The nanobody covered a mostly helical surface of the ribosome hibernation promoting factor from an unclassified Candidatus Melainabacteria organism. Two helical stretches and an adjoining loop presented tyrosines and small hydrophobic side chains among many charged ones. Every structure and every effect on binding described here was computed, and none was measured.

Target sequence: MKITIEGKNIELTKALKDYVSEKLTRLQNHYEHIIKGHEVKVKLSVAKNPRITNNNITEVTIFLDGKIIRSEQASEDMYASIDLVADKLDRQIQKYKSKVYRSYQHKERPHPNPELSSKLIDSENGKVAYAEGKIIKSKKFKIHPMAPEEAADQLDLIEHDFYVFINSKTSSINTIYRRKDGNYGLIEPQV

Starting nanobody: DVQLQESGGGLVQAGGSLRLSCAASGSLSSFFYVGWWRQAPGKEREFVARILKDGDIGLADSVKGRFTISIDSAENTLALQMNRLKPEDTAVYYCFATSADKYWGQGTQVTVSS

Predicted complex (target, then binder):
Amino acid sequence: MKITIEGKNIELTKALKDYVSEKLTRLQNHYEHIIKGHEVKVKLSVAKNPRITNNNITEVTIFLDGKIIRSEQASEDMYASIDLVADKLDRQIQKYKSKVYRSYQHKERPHPNPELSSKLIDSENGKVAYAEGKIIKSKKFKIHPMAPEEAADQLDLIEHDFYVFINSKTSSINTIYRRKDGNYGLIEPQV
Amino acid sequence: DVQLQESGGGLVQAGGSLRLSCAASGSLSSFFYVGWWRQAPGKEREFVARILKDGDIGLADSVKGRFTISIDSAENTLALQMNRLKPEDTAVYYCFATSADKYWGQGTQVTVSS
Repeated sequence: MKITIEGKNIELTKALKDYVSEKLTRLQNHYEHIIKGHEVKVKLSVAKNPRITNNNITEVTIFLDGKIIRSEQASEDMYASIDLVADKLDRQIQKYKSKVYRSYQHKERPHPNPELSSKLIDSENGKVAYAEGKIIKSKKFKIHPMAPEEAADQLDLIEHDFYVFINSKTSSINTIYRRKDGNYGLIEPQV
Repeated sequence: DVQLQESGGGLVQAGGSLRLSCAASGSLSSFFYVGWWRQAPGKEREFVARILKDGDIGLADSVKGRFTISIDSAENTLALQMNRLKPEDTAVYYCFATSADKYWGQGTQVTVSS
């Protein structure tokens, strides 16, 4: 596991780096065959807006083969936020492990497929504007073909409201999102 | 396997004081982080105070100036001195110790009446 740690509005002390590394190493040891050797990005941020009480924010992104697991947690203490993220990631990796195992057993003799690789846009980072609703962040990413069911699985792993992908059945760009009732919706734009 | 046991909770009037204590079966100085969290009815568990292995102390803004956290190395106990208690401090208070693994106490009830 290759860990990259960055800070925003906070000094990255040895104590913070050691604590993050300790927690992520615990996850790697527990899920060795899933996350060993993969890139992990950590962002530790302190929000400067005085209206934000839980202003210590930890974001962790784990880059797997064509998939991403991401969590963000906040509290009044950065060490507390790191703990909360570690707990959330544990649950997300377990869910990912269960879905991967189920897919393998179902897909015993598949037709050769094109290589699938996906990068996810982190639209949550672009919503730091508090009152005006401005567009303050723009990201570019490659999207790849996958079935809507695979896109739903990916959405569960990234803690976002939606996921954009190429629908492998139609070759069209679709968006999948989580409904409040726990089901998924599929948006199929027409031109 | 570290066991943590809280004591010192109870009912107190607003403006009063309580001292919580947490006894540990293993050395508290071996943990990266020891501290206190609390959970009010219907709310999520929230950070209160912590001490790092190097002695650095962190407190939630809502308790700064009122609460003091300390370790008694001779007794191997973690203490939380709570002064000028308010009704909003009413919660179950949990002792917490961690490095790679996390250990929680059973919790002790603190109730602050008006």

Residues were numbered sequentially along each chain, without an antibody scheme. In the starting model, the binder's Phe32 and Tyr33 (CDR1) lay against the target's Tyr19, and its Arg50 and Leu52 (CDR2) against the target's Tyr79. CDR3 reached the target's Glu22, Lys23, Arg26, Asp83 and Asp87. Each round mutated the best design so far, called the reference, and was compared with it.

Round 1 gave a binder with Tyr33Arg, predicted to be a far weaker hit than the reference. This CDR1 tyrosine had packed against the target's Tyr19 and Tyr79, whereas the arginine variant could not be placed with confidence. A flexible, charged chain was probably a poor substitute for a flat ring against two aromatic neighbours.

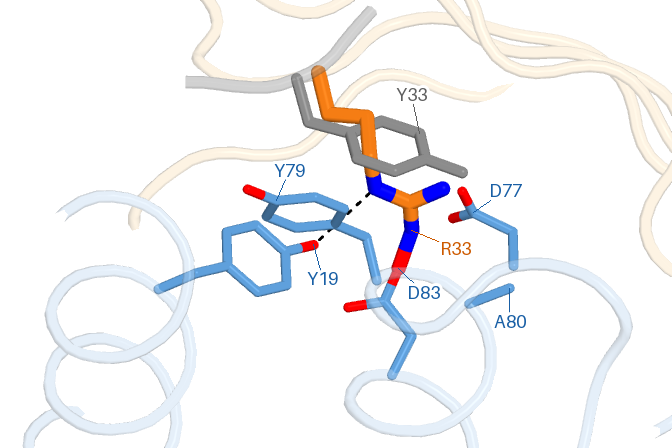
Tyr33Arg near the target's Tyr19, Tyr79 and Asp83, with the old side chain in gray, the new one in orange and target residues in blue. Each close-up shows one of several predicted models, with close polar atoms joined by dashes; a bond that most other predictions lack is treated as absent in the text.

In round 2, the complex with the Ser99Asp/Ala100Ser variant was predicted to hold less tightly than the reference. These CDR3 residues had made backbone hydrogen bonds to the target's Lys23 and Glu22, respectively, and the alanine had packed against Glu22 and Arg26. No reliable pose emerged. A new acid near the target's Glu22 may have been unfavourable, but the two mutations were not separated.

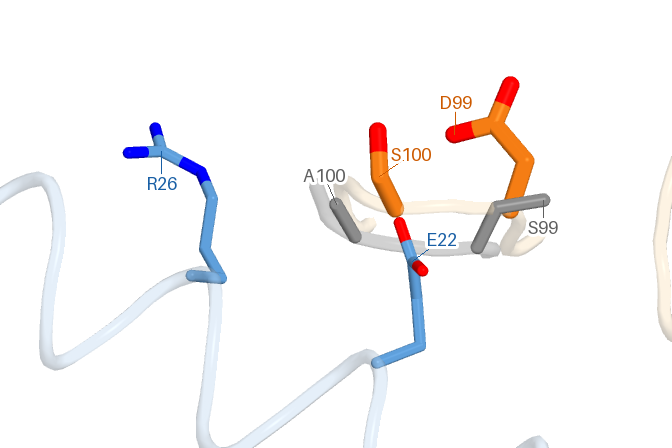
Ser99Asp/Ala100Ser with the target's Glu22 and Arg26.

The Arg50Asp/Thr98Val variant of round 3 was dropped, with far worse predicted binding. The binder's Arg50 had formed a salt bridge with the target's Asp77 and rested on Tyr79, while Thr98 in CDR3 had touched the target's Tyr19 and hydrogen-bonded to Lys23. The variant's placement was uncertain. Reversing a charge beside an acid and removing a hydroxyl could each have been costly.

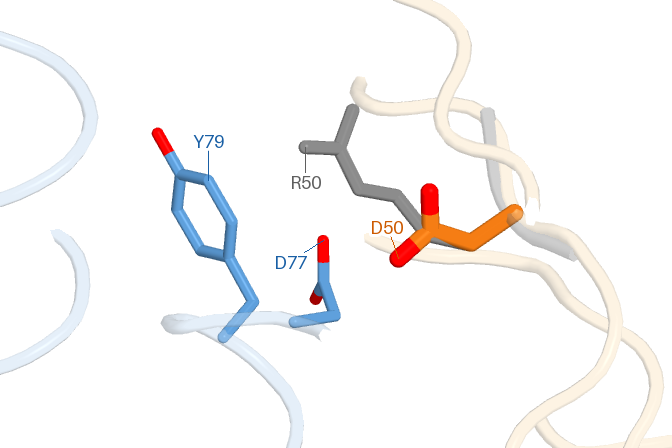
Arg50Asp with the target's Asp77 and Tyr79, the variant laid onto the earlier design's pose.

Owing to Ser99Ile/Asp101Thr in round 4, the predicted complex weakened greatly. The serine's backbone had bonded to the target's Lys23, and the aspartate had paired with the target's Arg26. Threonine could not supply that charge, and a branched isoleucine may have strained the loop. Without a trustworthy pose, neither explanation could be checked.

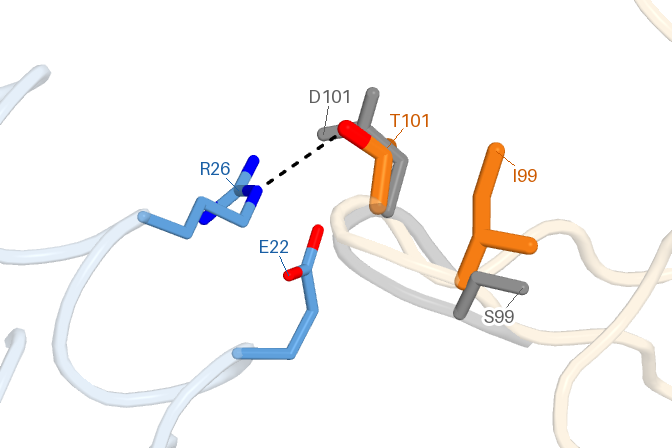
Ser99Ile/Asp101Thr with the target's Glu22 and Arg26.

Round 5 produced a binder with Leu52Ile, a stronger predicted hit that became the reference. Both side chains packed against the target's Tyr79 from CDR2, so the contacts did not explain the gain. Isoleucine branches closer to the backbone and may have fitted the ring better or steadied the loop.

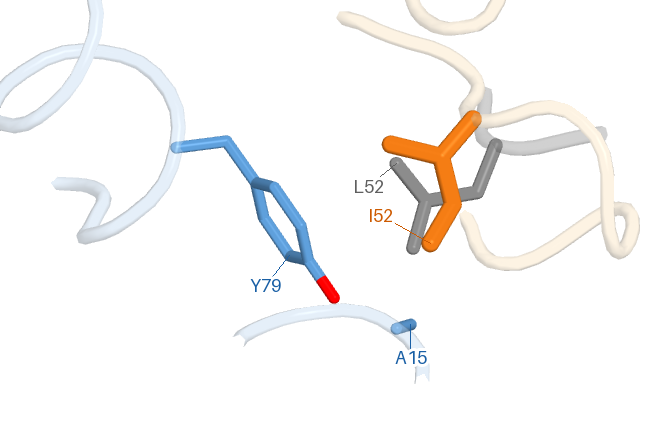
Leu52Ile with the target's Ala15 and Tyr79.

In round 6, the Tyr33His/Ala100Lys variant was predicted to bind the target much less tightly than the new reference. Histidine kept the packing against the target's Tyr19 and Tyr79 and added hydrogen bonds to Tyr19 and Asp83. Lysine gave up alanine's backbone bond to the target's Glu22 and its packing on Arg26, bonding to Arg26 through the backbone instead.

The binder's Thr98 and Ser99 also lost their bonds to the target's Lys23, with Thr98 turning to Tyr19, and the binder's Lys102 stopped packing against the target's Asp83. The new hydrogen bonds apparently did not make up for a displaced CDR3, although either mutation could have been responsible.

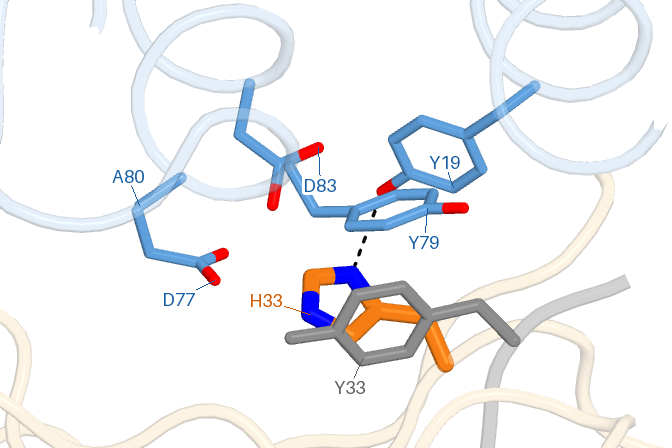
Tyr33His with the target's Tyr19, Tyr79 and Asp83.

The Phe32Trp/Arg50Leu variant of round 7 was discarded, as its computed binding was far worse. The phenylalanine had lain across the target's Ala15, Asp18, Tyr19 and Tyr79, where a larger ring may not have fitted. Leucine could not replace the arginine's salt bridge to the target's Asp77. The model gave no dependable arrangement, and the cost could not be assigned to either mutation.

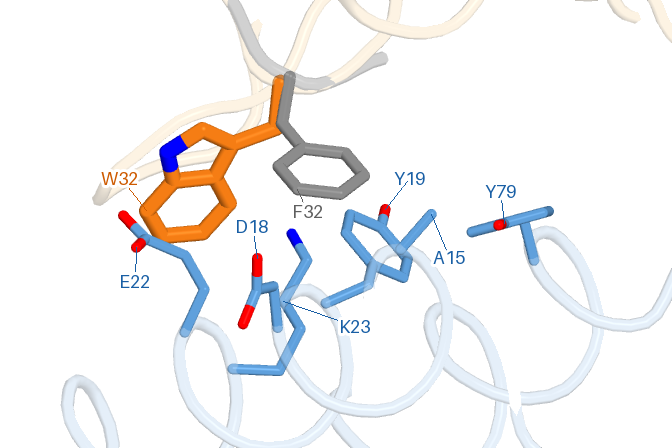
Phe32Trp with the target's Ala15, Asp18, Tyr19 and Tyr79, the variant laid onto the earlier design's pose.

With Ala100Glu in round 8, the modelled complex weakened. Glutamate kept the backbone bond to the target's Glu22 and added one to Arg26, but its packing moved from Arg26 to Glu22, bringing two negative charges together. The binder's Lys102 again lost its packing on the target's Asp83. Repulsion may have contributed, along with the difficulty of accommodating anything longer than alanine.

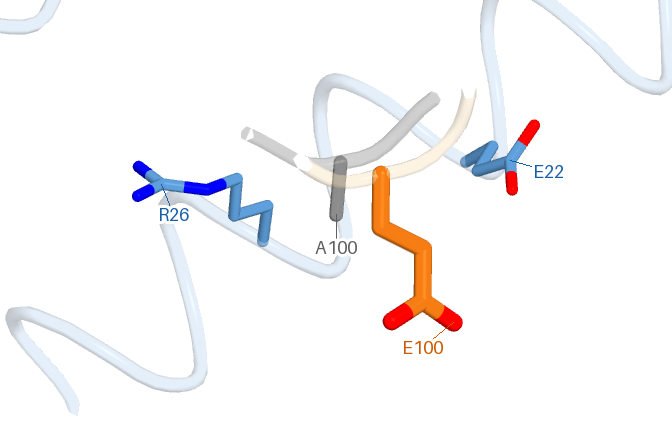
Ala100Glu with the target's Glu22 and Arg26.

Round 9 gave a binder with Asp101Met, expected to be a weaker hit than the reference. The aspartate's salt bridge to the target's Arg26 was replaced by only a glancing contact, and the binder's Lys102 no longer packed against the target's Asp83. Together with the threonine of round 4, this suggested that an acid suited this CDR3 position better than a neutral side chain.

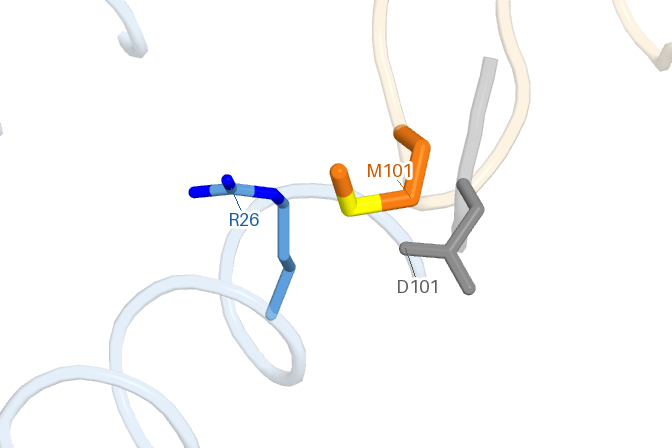
Asp101Met with the target's Arg26.

In round 10, the complex with the Ser99Phe variant was predicted to be less tight than the reference. Phenylalanine still packed against the target's Glu22, but the backbone bond to Lys23 disappeared. The binder's Phe32 and Lys102 also lost packing against the target's Asp18 and Asp83, respectively. Aspartate, isoleucine and phenylalanine had all appeared here in weaker predicted binders, consistent with a loop that needed a small residue to approach the helix.

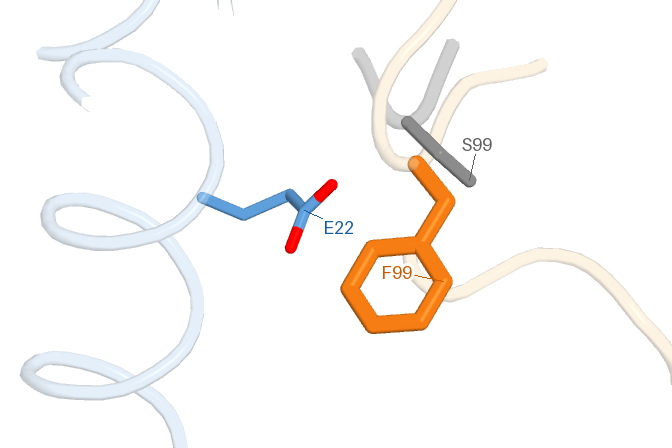
Ser99Phe with the target's Glu22.

The Phe96Arg/Ala100Asn variant of round 11 was dropped for much poorer predicted binding. Arginine retained this CDR3 position's packing against the target's Asp83 and added a salt bridge to it, but came close to the like-charged Lys23. Asparagine exchanged alanine's contacts with the target's Glu22 and Arg26 for a backbone bond to Arg26.

Elsewhere, the binder's Ser99 lost its bond to the target's Lys23, and its Phe32 and Lys102 lost the same packing as in round 10. The pair seemed to have unsettled contacts well beyond the mutated sites.

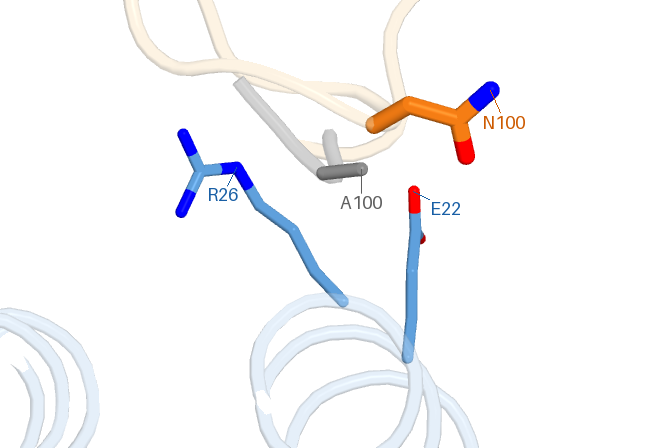
Ala100Asn with the target's Glu22 and Arg26.

Owing to Phe96Lys in round 12, the computed complex weakened. Lysine formed a salt bridge with the target's Asp83 in place of the ring's packing, while the binder's Lys102 lost both its packing and its salt bridge with that same aspartate. The new charge therefore appeared to take over an existing partner at the price of an aromatic contact. As in round 11, a cation here brought no predicted benefit.

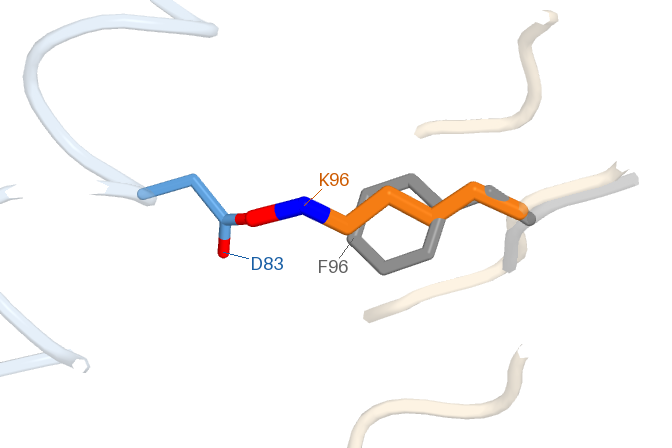
Phe96Lys with the target's Asp83.

Round 13 yielded a binder with Asp54Gln/Lys102Arg, a stronger predicted hit that replaced the reference and retained Ile52. In CDR2, both aspartate and glutamine only grazed the target's Ala15. In CDR3, arginine kept lysine's salt bridges to the target's Asp83 and Asp87 and extended the packing from Asp83 to both residues.

The broad guanidinium group plausibly suited this pair of acids. Removing a negative charge near the target's Asp18 could also have helped, however, and neither mutation was tried alone.

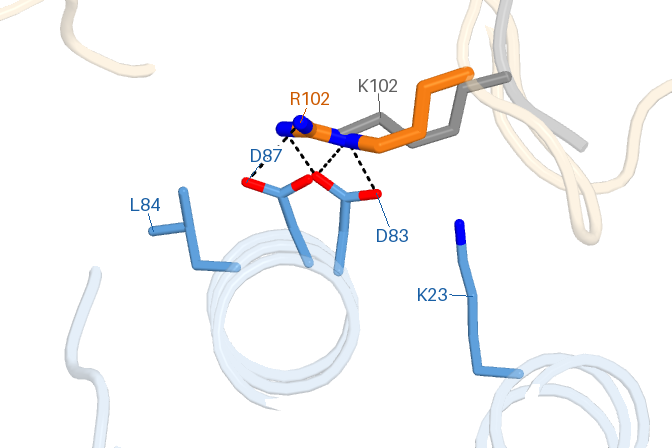
Lys102Arg with the target's Lys23, Asp83, Leu84 and Asp87.

In round 14, the Tyr33Trp/Arg102Ile variant was predicted to bind far less tightly than the updated reference, and its position on the target was unresolved. Tryptophan enlarged the ring that had met the target's Tyr19 and Tyr79, while isoleucine removed the charge that had bridged the target's Asp83 and Asp87. Crowding, lost charge pairing or both could have accounted for the decline.

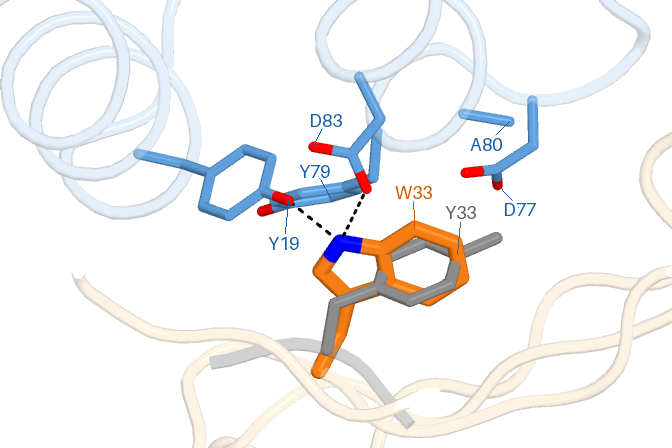
Tyr33Trp with the target's Tyr19, Tyr79 and Asp83.

The Ala100Tyr variant of round 15 was set aside, with far worse modelled binding. Tyrosine kept the packing against the target's Arg26 and gained both a backbone bond to it and a hydrogen bond to the target's Asn29. These contacts did not account for the loss. Every replacement tried here was larger than alanine and belonged to a weaker predicted binder, which pointed to a limit on size.

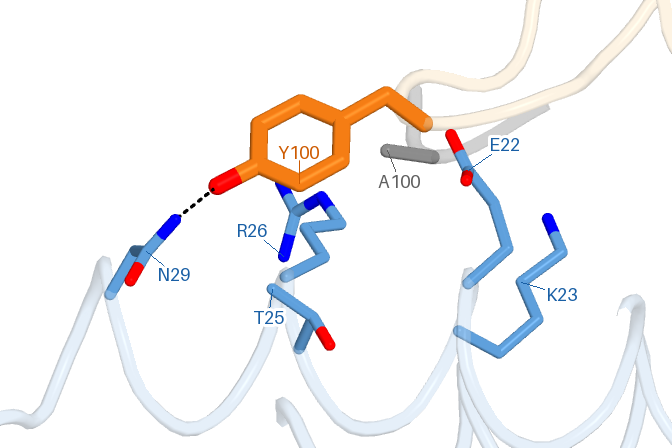
Ala100Tyr with the target's Glu22, Arg26 and Asn29.

With Arg50Ala/Phe96Pro in round 16, the predicted complex weakened sharply, and no convincing pose was found. Alanine removed the side chain that had engaged the target's Asp77 and Tyr79. Proline replaced the ring that had rested on the target's Asp83 and may have distorted the base of CDR3. Every variant lacking Arg50 had fared far worse, although each carried a second mutation.

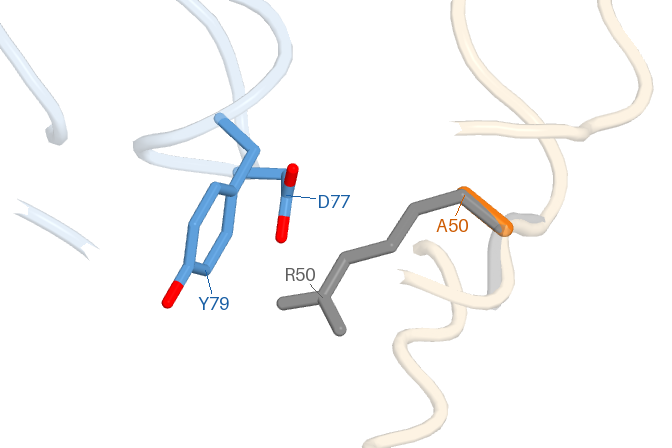
Arg50Ala with the target's Asp77 and Tyr79, the variant laid onto the earlier design's pose.

Round 17 gave a binder with Gln54Tyr, predicted to be a comparable hit, and the reference was kept. Where glutamine had only brushed the target's Ala15, tyrosine packed against it and hydrogen-bonded to the target's Asp18. The position seemed to lie at a tolerant edge of the interface, where added contact made little difference.

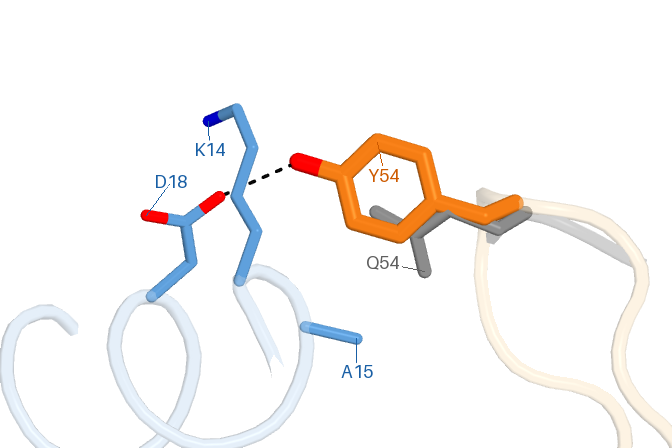
Gln54Tyr with the target's Lys14, Ala15 and Asp18.

The best design was that of round 13, carrying Leu52Ile/Asp54Gln/Lys102Arg. It was predicted to bind far better than the starting nanobody, although confidence in its modelled interface was only moderate.

Final nanobody: DVQLQESGGGLVQAGGSLRLSCAASGSLSSFFYVGWWRQAPGKEREFVARIIKQGDIGLADSVKGRFTISIDSAENTLALQMNRLKPEDTAVYYCFATSADRYWGQGTQVTVSS

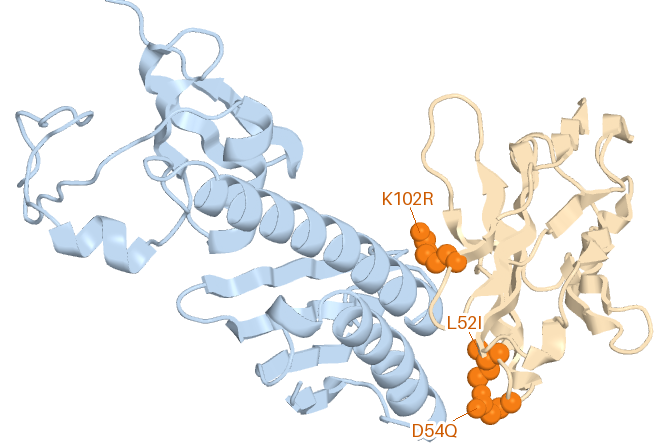
The whole final complex, with the target in pale blue, the binder in pale orange and the side chains that differ from the start as orange spheres.

The predictions favoured a binder that covered the target's Tyr19 and Tyr79 with the aromatic Phe32 and Tyr33, and met Tyr79 with a branched hydrophobic Ile52. They favoured arginines facing the acidic patches, Arg50 at the target's Asp77 and Arg102 at Asp83 and Asp87, although that evidence came from paired mutations. The binder's framework residues Trp37 and Phe47 packed around the target's Ala80 but were never varied.

In CDR3, the predictions favoured an uncharged ring at Phe96, Thr98 bonded to the target's Lys23, and small side chains at Ser99 and Ala100 beside the target's Glu22 and Arg26. Asp101 was preferred to the neutral residues tried, though its salt bridge was absent from the final model. The changes to avoid were bulk at binder positions 99 and 100, a cation at 96, replacement of Tyr33 and loss of the charges at 50 and 102. Added hydrogen bonds or salt bridges did not by themselves improve predicted binding, particularly when existing contacts were displaced.